Shaping an antibody Fv against a Microvirga anti-sigma factor antagonist

A surface that mixes oily side chains with positive charges poses a double problem: nonpolar groups benefit from being covered, while charged groups need water or a polar partner. The mostly helical site on this Microvirga anti-sigma factor antagonist is such a surface, with leucines and valines alongside lysine and arginines.

Target sequence: MKIALEALDGDAAVLRLDGRLDAAAAPKVQKSLEEALAQGRAHIAVDLDQVSFIDSTGLGTLVSGLKASRRAEGNLRLVAPGAQVRKLLRLTTLDRVFTVSETLEGA

Starting antibody Fv: VH: EVQLVESGAEVKKPGSSVKVSCKASGYTFSIYYIHWVRQAPGQGLEWMGGILVILETPYYAQKFQGRVTITADESTSTAYMELSSLRSEDTAVYYCARAAWFRPYIFDVWGQGTTVTVSS VL: QSALTQPASVSGSLGQSVTISCTGTSSDKVYIDLVSWYQQHPGKAPNLMIYETKRASGVSNRFSGSKSGNTASLTISGLQAEDEADYYCSSLASTGSIVFGGGTKLTVL

Backbone model:
Amino acid sequence: MKIALEALDGDAAVLRLDGRLDAAAAPKVQKSLEEALAQGRAHIAVDLDQVSFIDSTGLGTLVSGLKASRRAEGNLRLVAPGAQVRKLLRLTTLDRVFTVSETLEGA
Amino acid sequence: EVQLVESGAEVKKPGSSVKVSCKASGYTFSIYYIHWVRQAPGQGLEWMGGILVILETPYYAQKFQGRVTITADESTSTAYMELSSLRSEDTAVYYCARAAWFRPYIFDVWGQGTTVTVSS
Amino acid sequence: QSALTQPASVSGSLGQSVTISCTGTSSDKVYIDLVSWYQQHPGKAPNLMIYETKRASGVSNRFSGSKSGNTASLTISGLQAEDEADYYCSSLASTGSIVFGGGTKLTVL
Repeated sequence: MKIALEALDGDAAVLRLDGRLDAAAAPKVQKSLEEALAQGRAHIAVDLDQVSFIDSTGLGTLVSGLKASRRAEGNLRLVAPGAQVRKLLRLTTLDRVFTVSETLEGA
Repeated sequence: EVQLVESGAEVKKPGSSVKVSCKASGYTFSIYYIHWVRQAPGQGLEWMGGILVILETPYYAQKFQGRVTITADESTSTAYMELSSLRSEDTAVYYCARAAWFRPYIFDVWGQGTTVTVSS
Repeated sequence: QSALTQPASVSGSLGQSVTISCTGTSSDKVYIDLVSWYQQHPGKAPNLMIYETKRASGVSNRFSGSKSGNTASLTISGLQAEDEADYYCSSLASTGSIVFGGGTKLTVL
């Protein structure tokens, strides 16, 4: 898993992920989300365009990030999730909870 | 032991509201859904809605949208379902049931049911 | 009206096998792969028996789940008197709603 955190205008950030979001990657992704929030970035876009696979541990990391962003009076949104990620969101009914867009600008 | 214990039976007049509680024990309440399912006399099971406790996000069946409110209190491990503008057709047994957050469609533990009777 | 259709009743003799069907309708898209089965005795809460063709904890191996095409099935082998109950299938709809079938009354002869 390659991870890049990029600050955007205001209190926003994008977290770009490349690879598998599974139990092995989850601690590093969690740390990056915590770093963004510690910098005052309450509005986080997680770019999933290069994410090939997600399991329940990986999705749990995104759920925890969403809760933390909401506590900071922001939000966490998902950008360009692939078919496998979309299926997991539907099966968990989290597609009703996460804001999903096809591009970073679609927020 | 995992348990869901519901509040006692209620008799209500048409036009009033009812609030049923569901107390959870024996597991980590925050990482489960609590769903509400009702059963009118002689009828089948009807899903009303649910809530993922950790995110405090309720989901409602379209039929009940605007009349049902589902909440959860993590500090007391208790979920609530409130149904307003009661009619005689709302006479039913109301069940709570849990589902793990990653499989919200599998109801592995059920409450004992709460009978709500709506009559004038 | 339900997106999952079950027969209203089925019957079988002691020691025989019975199969209860649960078929998705065209009105709503439901995930047949995600069907669960619940047993309900009179005056009791439903009890999870099968989820995604797997037996729930503590459920007898006389109960089995299967699926083919747009139909999930519950099979009960070696019928016993205690198996006489109502059986419901349920699943997730593409809308995110939970759907129950209409229920099937099993009579053991």

All structures and binding outcomes here come from computation, not measurement. Residues are numbered sequentially along each chain, without an antibody numbering scheme. Each variant is made from the best design so far, called the parent, and compared with it.

The first variant carries light-chain L92I, at a CDR-L3 leucine that rests against target L91. It is strongly disfavored by the calculation, and the antibody cannot be placed reliably on the target. Isoleucine is as large and oily as leucine but branches nearer the backbone, so shape probably matters here.

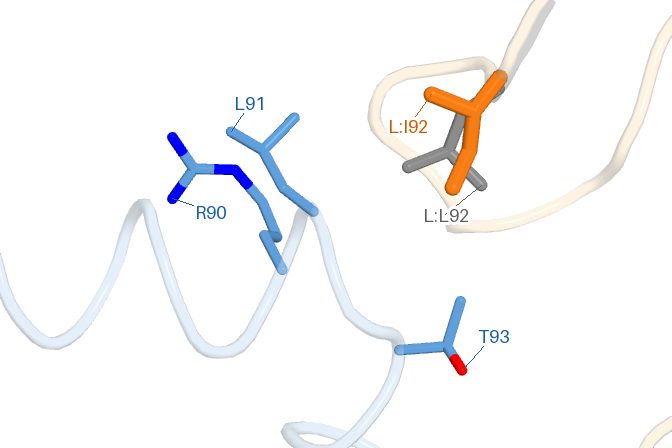
Light-chain L92I is shown with the old side chain gray, the new one orange, and target R90, L91 and T93 blue. Here and below, any dashes link polar atoms that lie close in one sampled model; some don't hold up in repeat predictions, and the text doesn't count them.

Heavy-chain T57D changes a CDR-H2 threonine that touches target V97. This variant outperforms the parent in silico. The aspartate keeps that contact and adds a salt bridge to target R96, suggesting that negative charge suits this arginine-bearing region. The variant becomes the parent.

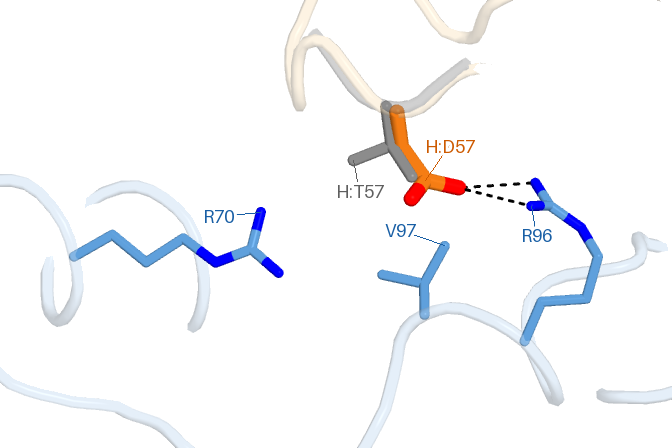
Heavy-chain T57D is shown with target R70, R96 and V97.

Next, heavy-chain Y105V joins light-chain S94Y and T95Y. In the parent, Y105 grazes target L91, S94 grazes target R90, and T95 has no lasting contact. The combination is computed to be unfavorable. None of the new residues engages the target steadily, although heavy-chain D57 gains a backbone hydrogen bond with target R96. No single mutation can be blamed.

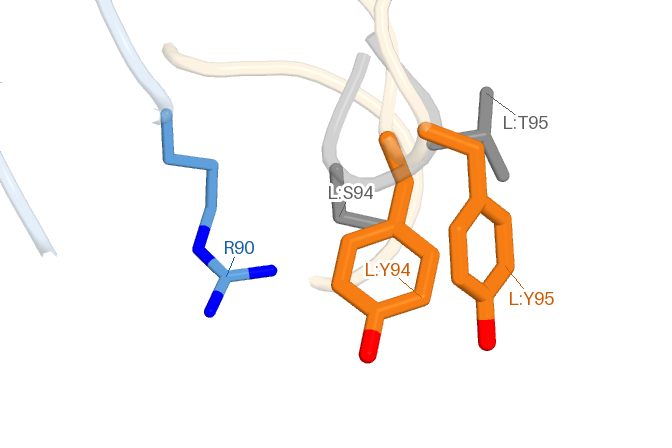
Light-chain S94Y and T95Y appear with target R90.

Heavy-chain L55P and F102M alter a CDR-H2 leucine nestled against target V63, L66 and K67 and a CDR-H3 phenylalanine touching target S56. The pair is predicted to be severely damaging, and no dependable complex emerges. Proline may sacrifice nonpolar contact and distort the loop, but its effect cannot be separated from the methionine's.

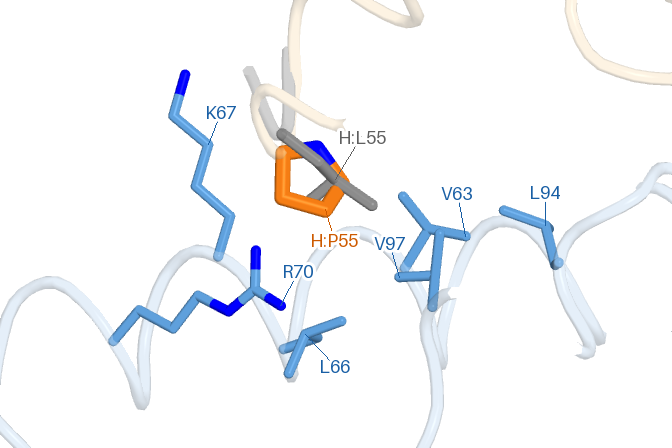
Heavy-chain L55P is overlaid on the parent's pose, near target V63, L66 and K67.

Light-chain T95S removes a methyl group from a CDR-L3 residue with no persistent target contact. It is predicted to be tolerated, without gain, so the parent stays. The serine is equally unengaged, which may explain the indifference. Elsewhere, heavy-chain D57 switches its salt bridge from target R96 to R70, hinting that either arginine can serve.

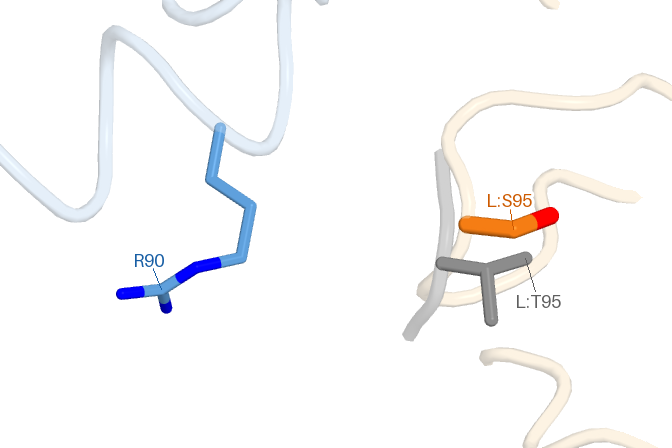
Light-chain T95S is drawn with target R90.

Heavy-chain W101F comes with light-chain S94G. The CDR-H3 tryptophan lies across target S56, L59, G60 and L94, while the serine only brushes target R90. The calculation favors this variant. Phenylalanine retains L59, G60 and L94, glycine makes no stable contact, and heavy-chain I54 now reaches target V63. A smaller ring may let the neighboring loop settle closer, though the glycine could also contribute. Both mutations are carried forward.

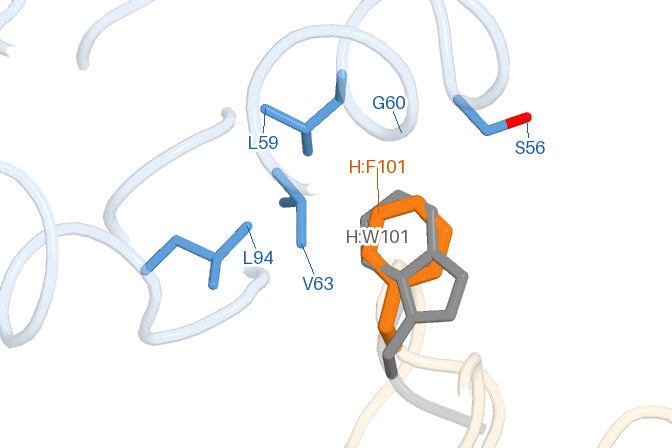
Heavy-chain W101F is shown among target S56, L59, G60, V63 and L94.

Heavy-chain L55M and F102H replace the leucine that now touches target V63, L66, K67 and V97 and the phenylalanine beside target S56. The variant underperforms in silico by a wide margin. Histidine still meets S56, but methionine keeps only L66 and V97. Lost packing against V63 and K67 is a plausible cause, although the more polar ring at 102 may share responsibility.

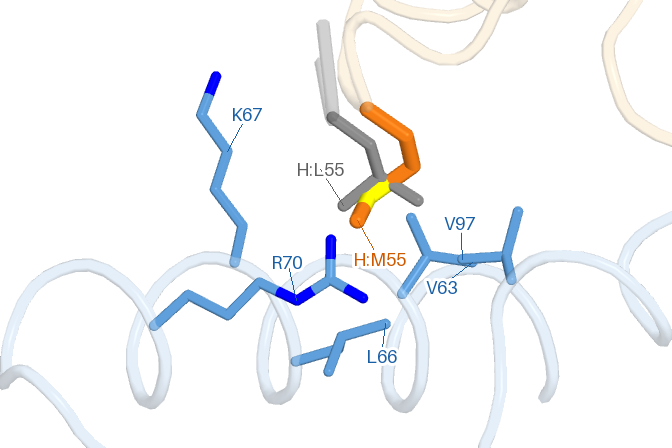
Heavy-chain L55M appears with target V63, L66, K67, R70 and V97.

Heavy-chain P104S exchanges a CDR-H3 proline that leans on target T92. The mutation is computed to be unfavorable. Serine keeps that contact and hydrogen bonds to target T93 and the L91 backbone. Some packing is gained elsewhere, but heavy-chain Y33 loses its bond to T93, and heavy-chain L55 and D57 lose target V97. Proline's rigidity may be worth more than new hydrogen bonds, which must compete with water.

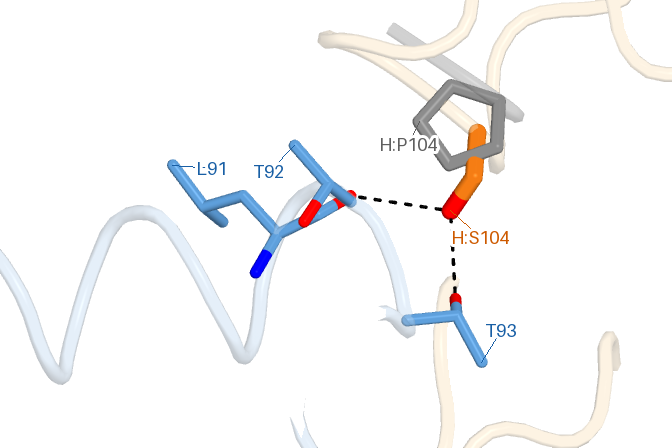
Heavy-chain P104S is drawn with target L91, T92 and T93.

Heavy-chain L52Y, I54L and L55D all fall in CDR-H2. L52 lightly touches target L94, I54 meets target V63 and K67, and L55 covers target V63, L66, K67 and V97. The calculation heavily disfavors the combination and finds no trustworthy binding arrangement. Charge at a largely nonpolar contact is one suspect, but this variant alone cannot establish that.

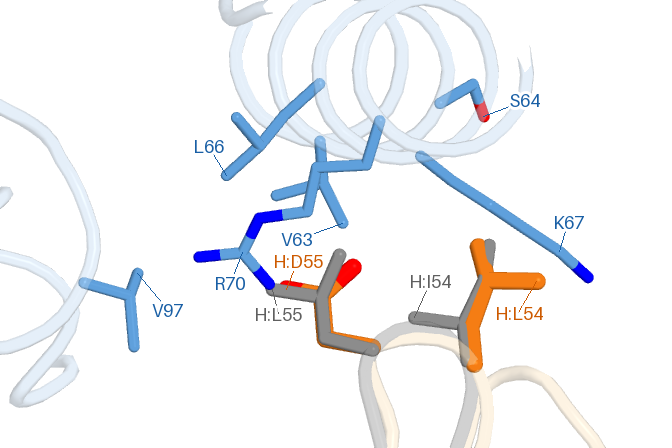
Heavy-chain L55D and I54L are overlaid on the parent's pose, near target V63, L66, K67 and V97.

Heavy-chain L55D alone changes the same leucine, with its contacts to target V63, L66, K67 and V97. It is predicted to be severely damaging, again leaving the antibody's placement uncertain. This mutation therefore suffices for a large loss. Despite the nearby lysine, the position seems to need leucine's nonpolar bulk, and burying a carboxylate is costly.

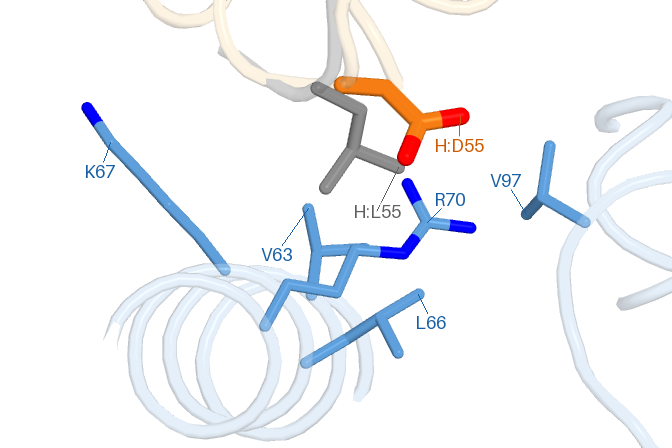
Heavy-chain L55D is superimposed on the parent's pose, with target V63, L66, K67, R70 and V97.

Heavy-chain Y33S shortens a CDR-H1 tyrosine that hydrogen bonds to target T93 and the backbone of T92. The change is computed to be roughly neutral, and the parent is retained. Serine makes no lasting contact, so those bonds appear to add little net stability, perhaps because water can replace them.

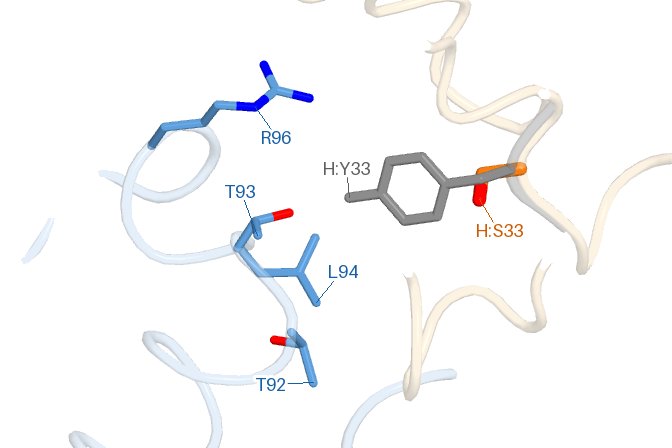
Heavy-chain Y33S is shown with target T92, T93, L94 and R96.

Light-chain L92V trims the leucine lying against target L91. This variant greatly underperforms in silico. Valine has no steady hold on the target. Like isoleucine, it branches at the beta carbon, and the two results suggest that leucine's more distant branch is needed to reach L91 comfortably.

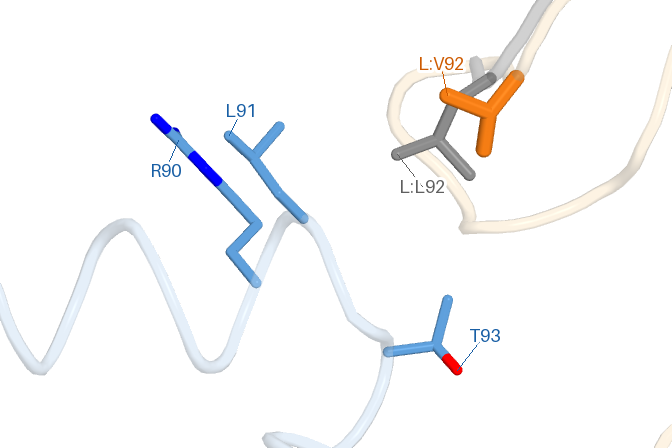
Light-chain L92V appears with target R90, L91 and T93.

Heavy-chain F101K puts lysine in place of the ring covering target L59, G60 and L94. It is disfavored by the calculation. Lysine finds no stable partner, heavy-chain F102 picks up L59 and L94, and heavy-chain D57 loses target V97. This nonpolar patch probably offers a charged side chain little, and the neighboring ring seems to compensate only partly.

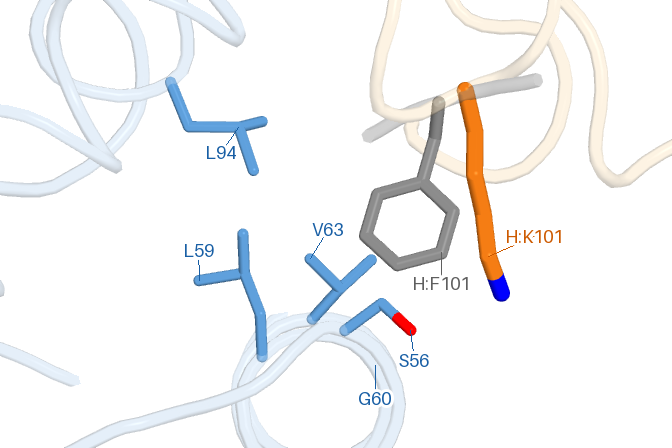
Heavy-chain F101K is drawn among target S56, L59, G60, V63 and L94.

Heavy-chain F29E, I54V and I106R arrive together. I54 touches target V63 and K67, whereas F29 in CDR-H1 and I106 in CDR-H3 have no regular contact. The set is predicted to be advantageous. Valine keeps only K67, and neither new charged residue engages the target. Heavy-chain I31 gains target G60 and V63, and heavy-chain F102 gains target D55, while heavy-chain L55 and D57 release target V97. The loops may be seated better, but the contacts do not reveal which mutation is responsible. All three pass into the new parent.

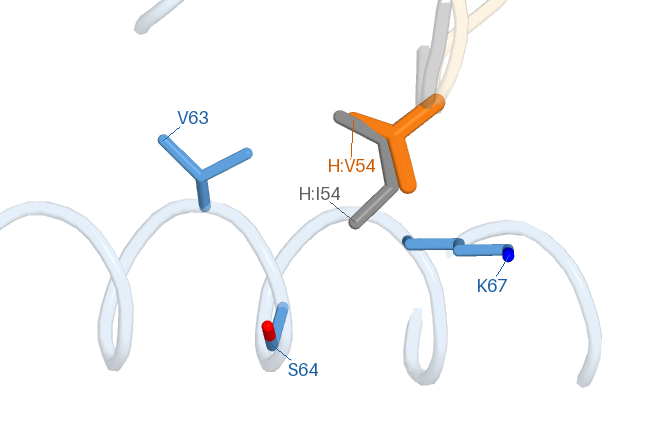
Heavy-chain I54V is shown with target V63, S64 and K67.

Heavy-chain D57T and P58T alter adjacent CDR-H2 residues. The aspartate now has a salt bridge to target R70 and a backbone hydrogen bond with target R96, which the proline just skims. The pair underperforms in silico. T57 touches target V97 instead, T58 still skims R96, and heavy-chain Y59 gains hydrogen bonds and packing with target T93. Losing the salt bridge is the likely cost, consistent with T57D, though removing proline may also matter.

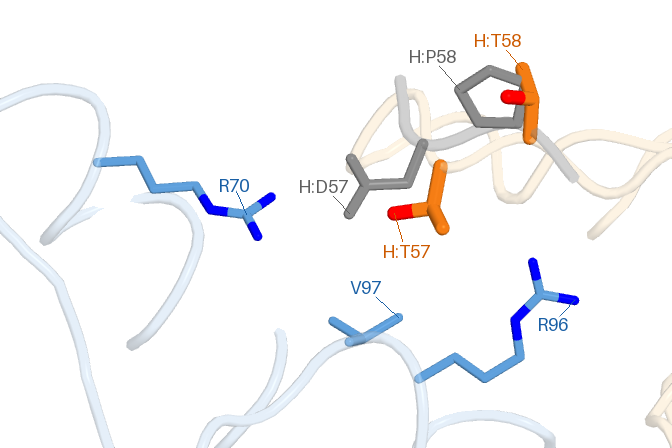
Heavy-chain D57T and P58T appear with target R70, R96 and V97.

Heavy-chain Y59W is paired with light-chain L34R. The CDR-H2 tyrosine lies against target R96, and the CDR-L1 leucine makes glancing contact with target L91. The pair is predicted to be tolerated but brings no clear benefit, so it is not kept. Tryptophan preserves the R96 contact, apparently doing the tyrosine's job, and arginine settles against L91.

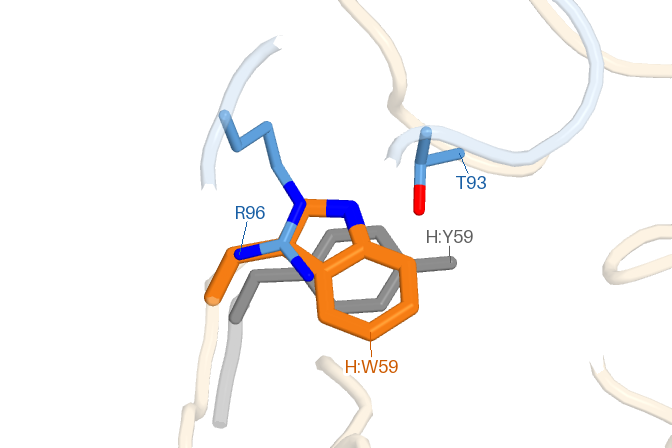
Heavy-chain Y59W is drawn with target T93 and R96.

The best design overall carries heavy-chain F29E, I54V, T57D, W101F and I106R with light-chain S94G. It far outperforms the starting antibody in silico, and its interface is modelled with confidence.

Final sequence: VH: EVQLVESGAEVKKPGSSVKVSCKASGYTESIYYIHWVRQAPGQGLEWMGGILVVLEDPYYAQKFQGRVTITADESTSTAYMELSSLRSEDTAVYYCARAAFFRPYRFDVWGQGTTVTVSS VL: QSALTQPASVSGSLGQSVTISCTGTSSDKVYIDLVSWYQQHPGKAPNLMIYETKRASGVSNRFSGSKSGNTASLTISGLQAEDEADYYCSSLAGTGSIVFGGGTKLTVL

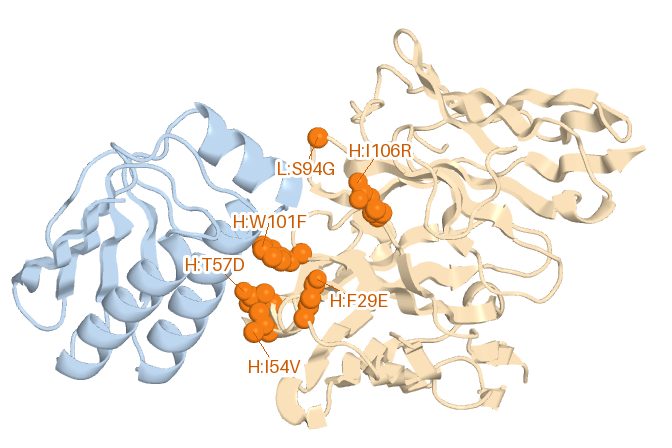
The final complex shows the target in pale blue, the antibody in pale orange, and side chains that differ from the start as orange spheres.

Against this target, the predictions favor well-fitted nonpolar side chains with acidic partners nearby. They prefer leucine at heavy-chain 55, against target V63, L66 and K67, and at light-chain 92, against target L91. Heavy-chain 101 suits an aromatic ring over target L59, G60 and L94, with phenylalanine in the best design, and heavy-chain 104 suits proline against target L91 and T92. Heavy-chain I31, V54 and F102 and light-chain Y31 extend the modelled packing, though none is tested alone.

For the target's positive charges, the calculations favor aspartate at heavy-chain 57, within reach of target R70 or R96. The final model also pairs heavy-chain framework E74 with target K67. Heavy-chain 33 and 59 and light-chain 95 appear to allow some variation.

The predictions argue against beta-branched residues at light-chain 92, aspartate at heavy-chain 55, lysine at heavy-chain 101 and serine at heavy-chain 104. Proline and methionine at heavy-chain 55 are also suspect, although each is tried only in combination. Extra hydrogen bonds around target T93 do not by themselves signal stronger predicted binding, so the nonpolar fit and the salt bridge from heavy-chain 57 take priority.